Fitting a nanobody to a mixed polar and nonpolar surface

The site on the bacterial UPF0234 protein J421_2925 poses a chemical problem. Its largely helical surface mixes acidic, basic and nonpolar side chains, so a binder must cover the greasy patches while finding partners for the charges it buries.

Target sequence: MAQLSSFDVTTGVDLQEVDNAVNQAQKEIAQRYDFKGSRAEIDFRRGEELLALTADSEFQMTALFDVLQSKLIRRGVPVKNLDIGEIKQAGGDTVRREIKLKTALDSETARKVAADIKAAKLKKVQAAIQGDQVRVSAPSRDELQEAIAVLRKGDYGVELKFGNYR

Starting nanobody: QVQLQESGGGLVQPGGSLTLSCAASGYNPNIKFTGWFRQAPGKENEGVAAINLIIKEPTYADSVKGRFTISRDNAKDTVYLRMNSLKPEDTAIYYCASAERFLGYDEDDTYWGQGTQVTVSS

Structure prediction before any mutation:
């Protein structure tokens, strides 16, 4: 008797890697002459899954974000999982930017993943939303590979991970 | 090697408009920014406008906000700076730049054009 094959669709951000990236970014900021004496700052509020950036101008904010983004990329944090806020005026003639980390599939994204699987009309492939993930099941691995191909062509605003194969 | 060539500079009256072009040749997959800098006589080089190519976000210096627009034509590898409502203070040599990091803190990460003169006077 053959059991159904399955995998889980998830997304995630490794918060320790974000912390490591911020630490590396702060070291670069401390060394660069163009940040000397400025109010450039990266504040990682891990419990809120939020990066709060402060700079003296929009141009400096762009430089500050570049420092952070470069370290995030090096550490494997997906840029798609960054909800990058607008640059806003703040006190003392500074500017501020907030970046929220998308650490799990929200319900809207999970529904879109499941709907895209259903719309593809793949033979005996089923998708079930299970909290912050979507389980995709089928009688064979070939059918699961077709499902993965469908999802790789889509745009879900986060980097999808495919794992927990059974 | 990336090579950059500016065009479109010239003499214009106050209140006038110009569009600068920067054509890129060569390939470097690590380029993350492209933009414009300027240097007026006796003044330091200053950033005018740039595009973060990763998030496709333009940034402008306060002195040009609302008057200048940066854009890019991906098919032609060309960056434009549309300059409206020009003032005598905009008189400078304008340089195109492409960089792996913003603001060119590491000279090896930045490619520069040769510059094009913009003169705003009566």
């Amino acid at each position: 008797m053959a059991q159904l094959s399955s995998f889980d669709v998830t997304t995630g951000v490794d918060l320790q890697e974000v912390d490591n990236a911020v630490n590396q970014a702060q070291k670069e900021i401390a060394q660069r002459y163009d940040f000397k004496g400025s109010r450039a700052e990266i504040d990682f509020r891990r419990g809120e899954e939020l990066l709060a950036l402060t700079a003296d101008s929009e141009f400096q904010m762009t430089a500050l974000f570049d420092v952070l983004q470069s370290k995030l990329i090096r550490r494997g944090v997906p840029v798609k999982n960054l909800d990058i806020g607008e640059i806003k005026q703040a006190g003392g003639d500074t500017v501020r930017r907030e970046i929220k980390l998308k650490t799990a599939l929200d319900s809207e994204t999970a529904r879109k993943v499941a709907a895209d699987i259903k719309a593809a009309k793949l033979k005996k492939v089923q998708a079930a939303i299970q909290g912050d993930q979507v389980r995709v099941s089928a009688p064979s691995r070939d059918e699961l590979q077709e499902a993965i191909a469908v999802l790789r062509k889509g745009d879900y605003g986060v980097e999808l991970k495919f794992g927990n194969y059974r | 090697q990336v090579q950059l060539q500016e065009s479109g500079g010239g003499l214009v009256q106050p209140g006038g408009s110009l569009t600068l072009s920067c054509a890129a040749s060569g390939y470097n997959p690590n380029i993350k920014f492209t933009g414009w800098f300027r240097q007026a006589p006796g003044k330091e080089n200053e950033g005018v406008a740039a595009i973060n190519l990763i998030i496709k976000e333009p940034t402008y210096a306060d002195s040009v906000k609302g008057r200048f627009t940066i854009s890019r034509d991906n098919a032609k590898d060309t960056v434009y700076l549309r300059m409206n409502s020009l003032k005598p203070e905009d008189t400078a040599i304008y340089y195109c730049a492409s960089a792996e990091r913003f603001l060119g803190y590491d000279e090896d990460d930045t490619y520069w054009g040769q510059g094009t003169q913009v003169t705003v006077s009566s």

Both chains are numbered sequentially, without an antibody numbering scheme. Structures and outcomes here are computed, with every verdict coming from a model rather than an experiment. Each mutant is compared with the parent, the best design so far. All edits are to the binder, and residues belong to it unless assigned to the target.

1. The edit p.Phe102Tyr is predicted to be severely damaging. In the parent, this CDR3 ring lies against target Phe59, Thr62, Ala63 and Asp66, and its backbone hydrogen-bonds to that aspartate. The mutant cannot be placed with confidence. Tyrosine adds only a hydroxyl, which may be hard to accommodate in such close quarters.

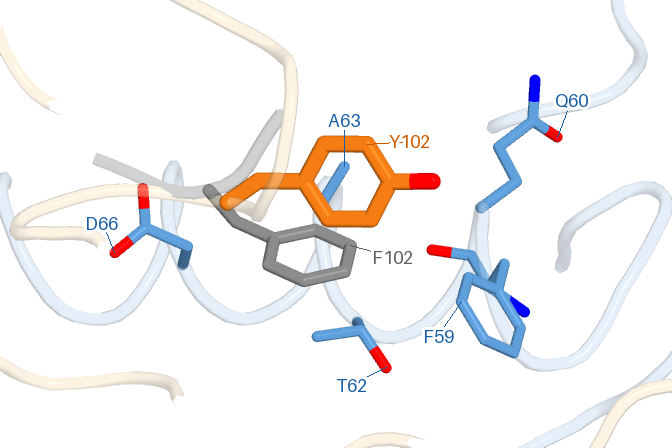
The edit p.Phe102Tyr, old side chain gray and new orange, with target Phe59, Thr62, Ala63 and Asp66 in blue. Here and below, any dashes link polar atoms that lie close in one sampled model; only those that persist from model to model count as bonds in the text.

2. With p.Ile55Thr, predicted binding is much weaker. Ile55 in CDR2 rests on target Phe65, whereas the smaller, polar threonine only grazes target Gln69. A new backbone hydrogen bond from Tyr60 to target Glu58 apparently cannot repay the lost nonpolar contact.

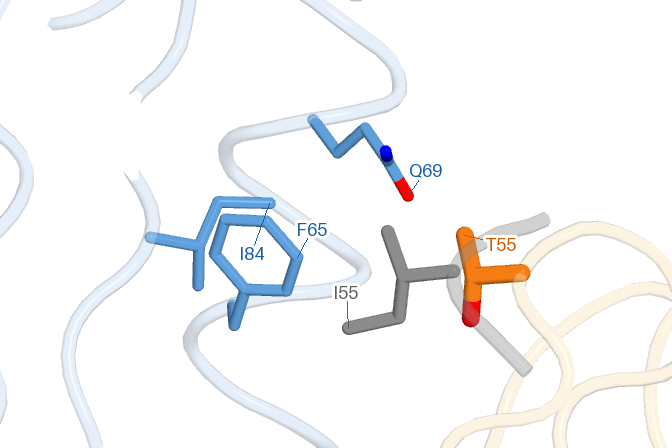
The edit p.Ile55Thr beside target Phe65, Gln69 and Ile84.

3. Together, p.Thr59Ile, p.Glu100Pro, p.Leu103Glu and p.Tyr105Val are far inferior by the score. Isoleucine still meets target Phe59 but cannot make threonine's hydrogen bond to target Thr62. Position 103 trades its contact with target Phe59 for a backbone bond to target Arg32, and brings a negative charge near target Asp34. Val105 meets target Arg32 instead of that aspartate, while position 100 stays marginal. No single cause is isolated.

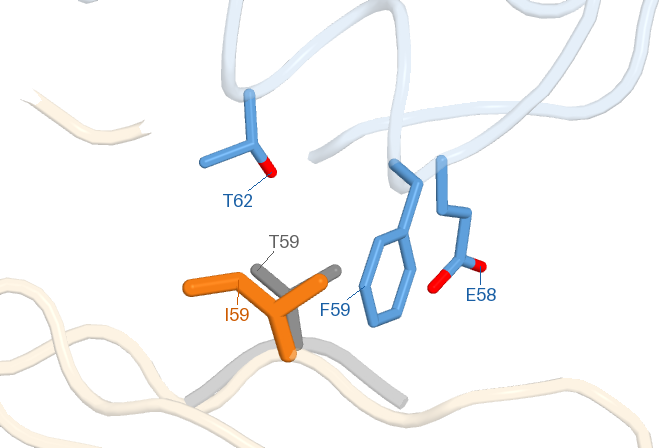
The edit p.Thr59Ile with target Glu58, Phe59 and Thr62.

4. The pair p.Lys32Asn and p.Gly104Val is predicted to be advantageous, and this mutant becomes the parent. Position 32 in CDR1 has no lasting target contact in either form. Val104 brushes target Glu28 and Arg32, where glycine had no stable contact. Valine may also restrain CDR3, though either edit could be responsible.

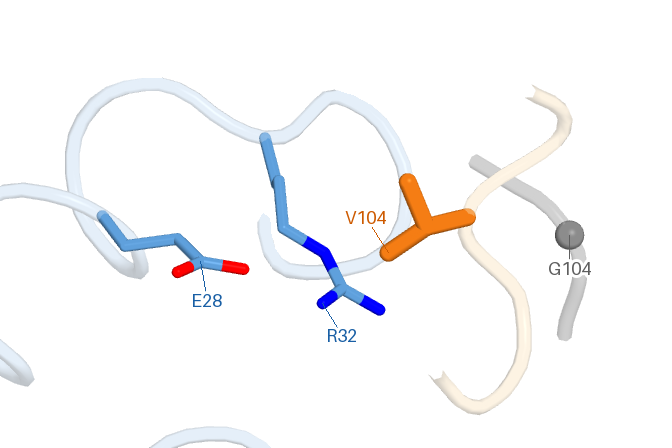
The edit p.Gly104Val near target Glu28 and Arg32.

5. Combining p.Phe33Ile with p.Phe102Tyr is expected to hurt greatly. Both parent rings lie against target Asp66, and the backbone at 102 now bonds to target Arg32 as well. No reliable pose emerges. Since the tyrosine was damaging alone, this says little about Ile33.

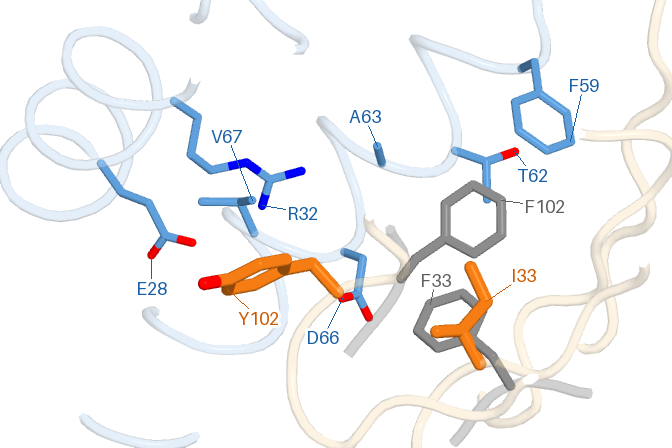
The edits p.Phe102Tyr and p.Phe33Ile amid target Arg32, Phe59, Thr62, Ala63 and Asp66.

6. Predicted binding is far weaker with p.Ile55Pro and p.Arg101Ser. The parent's Ile55 covers target Phe65 and Ile84. Its Arg101 forms salt bridges with target Glu28 and Asp66 and leans on target Ser70, despite the nearby positive charges of target Arg32 and Lys71. Serine cannot form those bridges, proline may distort CDR2, and the mutant's placement is uncertain.

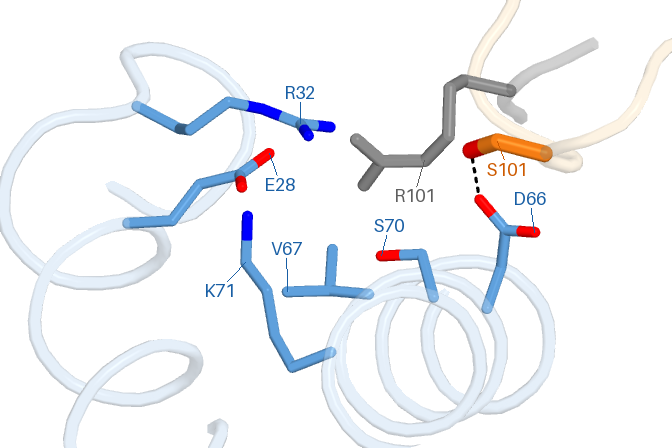
The edit p.Arg101Ser among target Glu28, Arg32, Asp66, Ser70 and Lys71.

7. A mutant carrying p.Lys56Asp, p.Ala99Leu, p.Glu100Val and p.Glu107Asp is superior by the score and replaces the parent. None of the new side chains holds a contact with the target, so contacts do not explain the gain. Glu100 did graze target Asp66, and removing that acid might ease repulsion, but it is not tested alone.

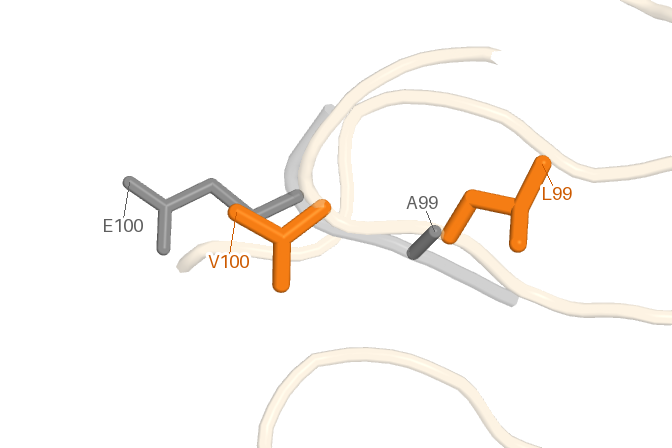
The edits p.Glu100Val and p.Ala99Leu, with no target residue close enough to draw.

8. On its own, p.Asp108Pro is expected to help, and it is carried forward. Neither residue engages the target, and Thr59 even loses its contact with target Glu58. Proline restricts the backbone, so it may steady CDR3 in a useful shape; removing a negative charge could also matter.

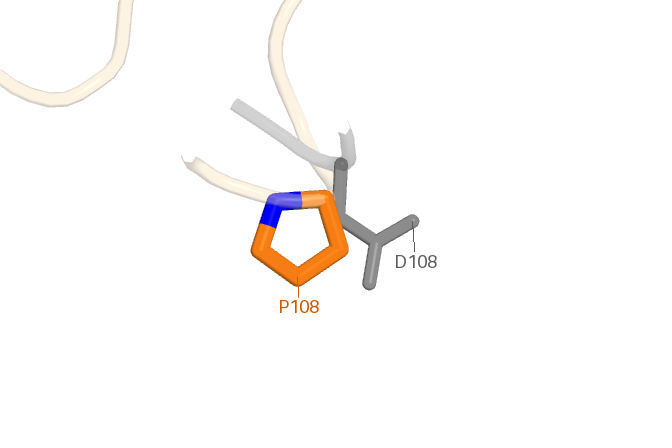
The edit p.Asp108Pro, with no target residue within drawing range.

9. The set p.Asn28Asp, p.Asp56Gly, p.Pro58Leu and p.Arg101Ser is predicted to be highly damaging. The first three positions make no persistent target contact before or after. Ser101 merely skims target Asp66, and both salt bridges disappear. That loss is the likeliest cause, although the other edits could alter loop shape.

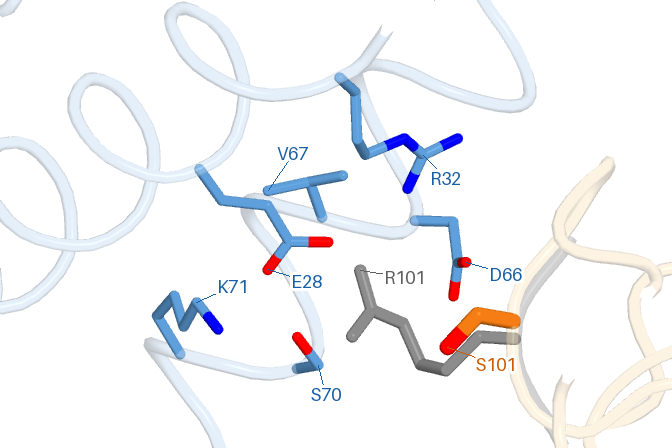
The edit p.Arg101Ser facing target Glu28, Asp66 and Ser70.

10. With p.Ile54Tyr, p.Glu57Tyr, p.Phe102Tyr and p.Val104Asn, the mutant is far inferior by the score. In the parent, Ile54 sits against target Gln69 and Val79, Glu57 pairs with target Arg97, and Val104 brushes target Arg32. The mutant has no dependable pose. It removes a charge pair and repeats Tyr102, so several causes are plausible.

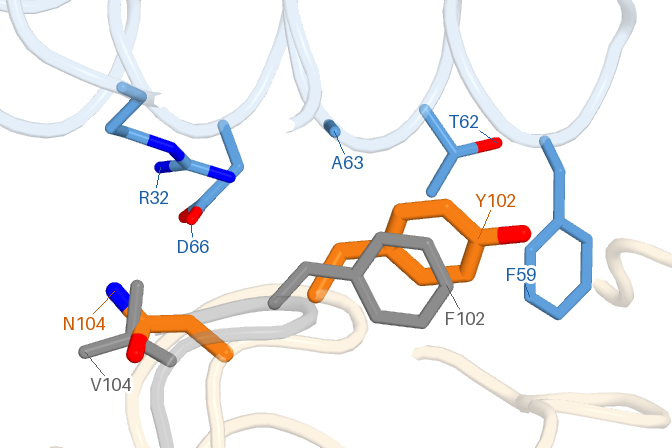
The edits p.Phe102Tyr and p.Val104Asn, laid onto the parent's pose, near target Arg32, Phe59 and Asp66.

11. Pairing p.Ile54Phe with p.Phe102Tyr makes predicted binding much weaker. Phe54 keeps target Gln69 but exchanges target Val79 for Ile73. Here Tyr102 does settle against the same four residues as phenylalanine, yet its backbone bond to target Arg32 is lost, as is that from Tyr60 to target Glu58. Tyrosine can evidently occupy the site, but perhaps only by shifting the fit.

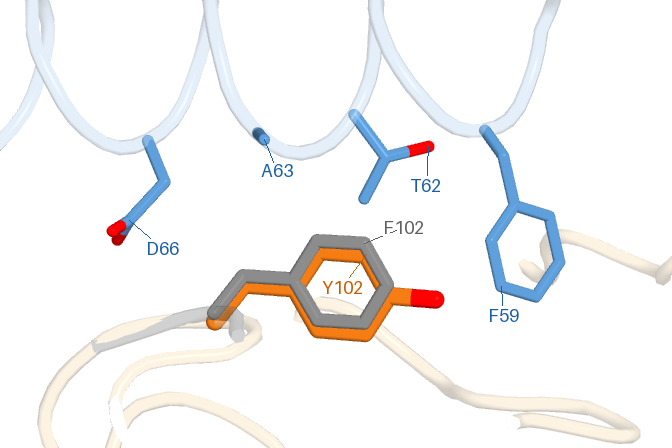
The edit p.Phe102Tyr against target Phe59, Thr62, Ala63 and Asp66.

12. The edits p.Asn52Thr and p.Val100Trp are predicted to be damaging, though less severely. Thr52 presses on target Phe65, which asparagine only skimmed, while position 100 remains at the fringe of target Asp66. Ile54 switches from target Gln69 to Phe65, Ile55 loses that ring, and Thr59 no longer rests on target Thr62. The new contacts seem to displace better ones.

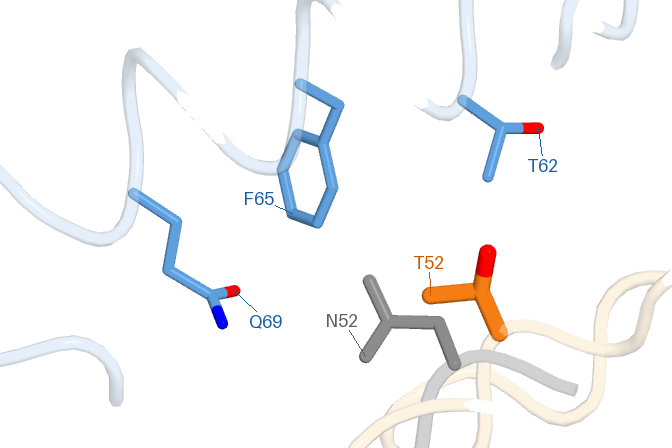
The edit p.Asn52Thr beside target Thr62, Phe65 and Gln69.

13. Making p.Phe33Gln, p.Asn52Gly, p.Phe102Leu and p.Leu103Val together is expected to hurt badly. The edits remove both rings that cover target Thr62 and Asp66, shorten the side chain on target Phe59, and strip position 52 of its own. No convincing pose remains, possibly because too much packing surface is gone.

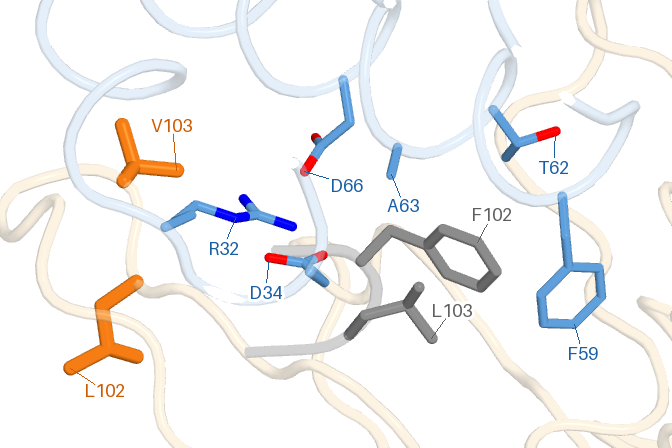
The edits p.Phe102Leu and p.Leu103Val, laid onto the parent's pose, with target Phe59, Thr62, Ala63 and Asp66.

14. The mutant with p.Phe33Ile and p.Arg101Lys is greatly inferior by the score. Ile33 loses target Thr62 and scarcely reaches target Asp66. Lys101 keeps the salt bridge to target Glu28 but not the one to Asp66. Arginine's broad guanidinium group may span two acids as lysine's amine does not, though both edits could contribute.

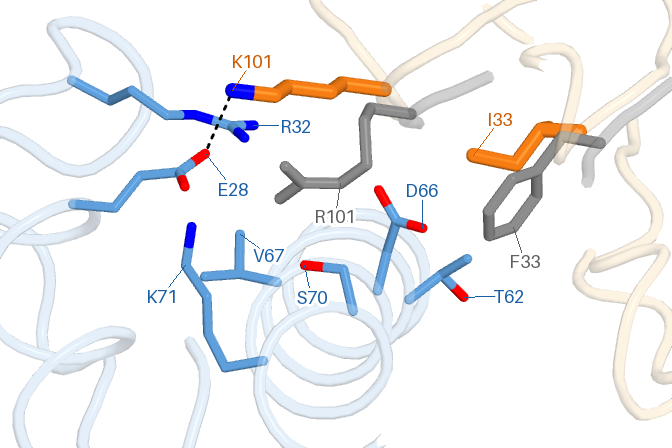
The edits p.Arg101Lys and p.Phe33Ile with target Glu28, Thr62, Asp66 and Ser70.

15. Predicted binding is far weaker after p.Ile54Met, p.Glu57Trp, p.Phe102Glu and p.Leu103Glu. The model finds no trustworthy placement. Two carboxylates replace the nonpolar groups covering target Phe59, near target Asp34 and Asp66, and target Arg97 loses its partner. Repulsion and lost packing are both plausible.

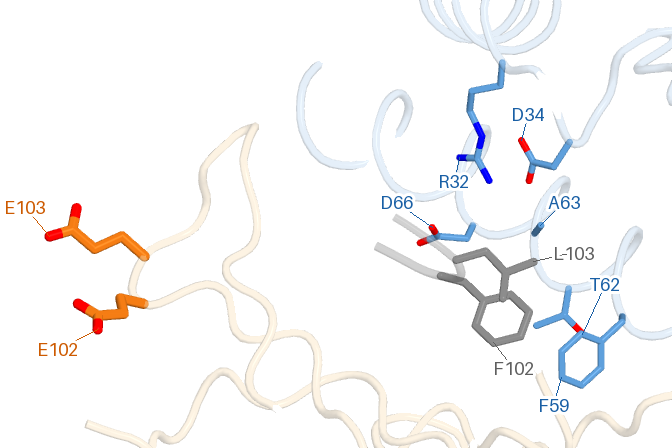
The edits p.Phe102Glu and p.Leu103Glu, laid onto the parent's pose, near target Asp34, Phe59 and Asp66.

16. The single edit p.Glu57Val is predicted to be very damaging. Glutamate in this CDR2 position forms a salt bridge with target Arg97, which the short, neutral valine hardly reaches. Phe33 also slips off target Thr62, suggesting that the charge pair helps align the wider interface.

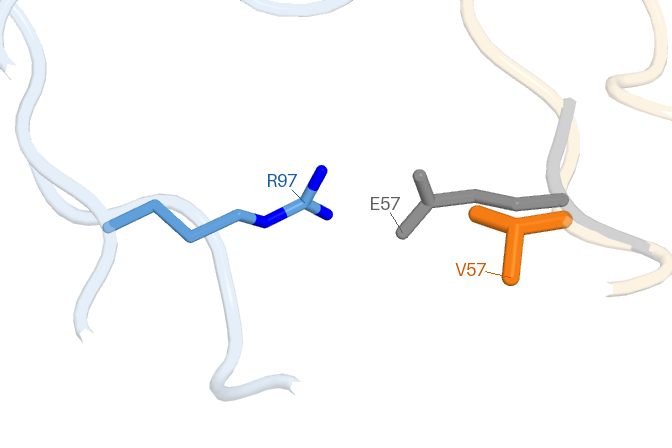
The edit p.Glu57Val opposite target Arg97.

17. By itself, p.Phe33Leu is expected to hurt substantially. Leucine retains target Asp66 but loses target Thr62. Arg101 and Phe102 both stop packing against that aspartate, and Tyr60 loses its backbone bond to target Glu58. The flat ring appears to brace its neighbours in a way that hydrophobicity alone does not.

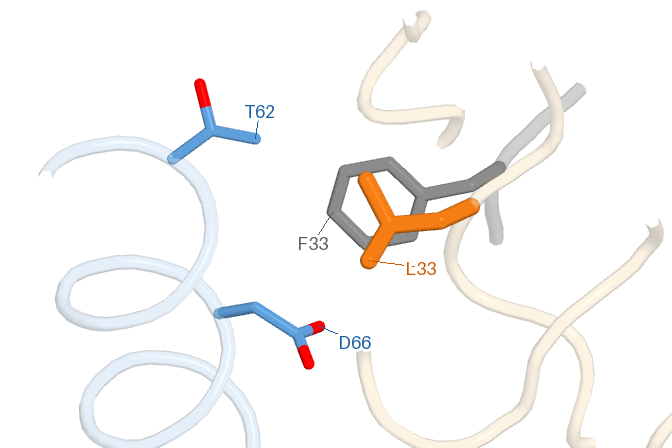
The edit p.Phe33Leu next to target Thr62 and Asp66.

18. The combination p.Asn32Lys, p.Asn52Arg, p.Val104Gly and p.Asp107Glu is far inferior by the score. Arg52 gains packing on target Phe65 and a hydrogen bond to target Gln69, but Ile55 and Ile54 respectively lose those partners, and Thr59 stops packing on target Thr62. This resembles mutant 12 and suggests competition for the same surface. However, the other three edits, all with little or no target contact, reverse changes from earlier gains and may share the blame.

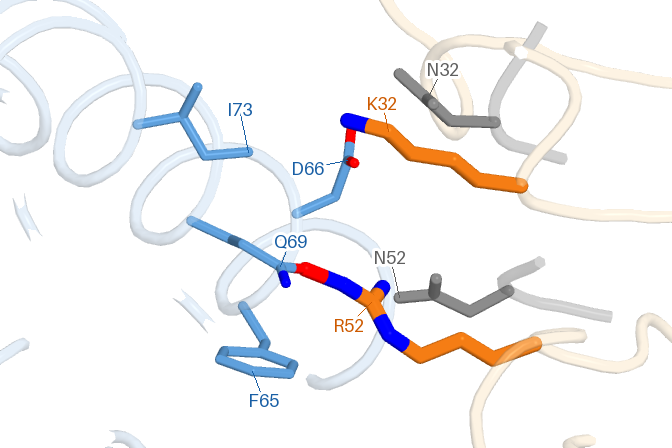
The edits p.Asn52Arg and p.Asn32Lys with target Phe65, Gln69 and Ile73.

The best design is mutant 8, which is far superior to the start by the score and has a confidently predicted interface. It carries p.Lys32Asn, p.Lys56Asp, p.Ala99Leu, p.Glu100Val, p.Gly104Val, p.Glu107Asp and p.Asp108Pro.

Final nanobody: QVQLQESGGGLVQPGGSLTLSCAASGYNPNINFTGWFRQAPGKENEGVAAINLIIDEPTYADSVKGRFTISRDNAKDTVYLRMNSLKPEDTAIYYCASLVRFLVYDDPDTYWGQGTQVTVSS

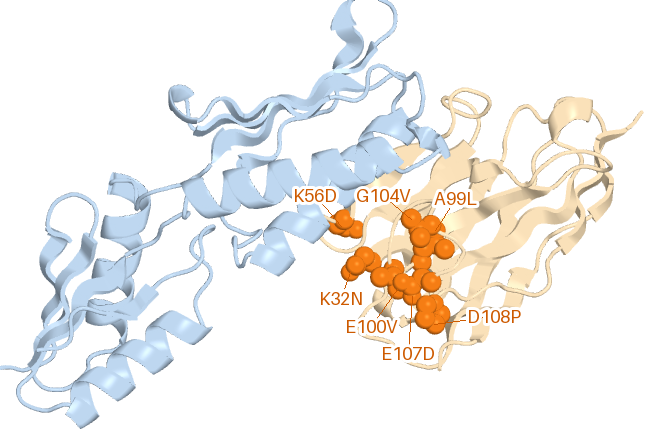
The whole final complex, target pale blue and binder pale orange, with side chains that differ from the start as orange spheres.

The predictions favor keeping the central contacts and adjusting the loop residues around them. They call for phenylalanine at 102 over target Phe59, Thr62, Ala63 and Asp66, with a second phenylalanine at 33 beside it, and a nonpolar Ile55 on target Phe65 and Ile84. Glu57 should face target Arg97 and, on the evidence of combined edits, Arg101 should span target Glu28 and Asp66. Ile54, Thr59, Leu103 and the salt bridge from Lys65 to target Glu58 complete the modelled interface, though none is tested alone.

The changes to avoid, by the same predictions, are a hydroxyl on ring 102, an aliphatic residue at 33, a small polar one at 55, and loss of the salt bridges at 57 or 101. Acids at 102 or 103 and replacements at 52 that crowd target Phe65 also look unfavorable, though they appear only alongside other edits.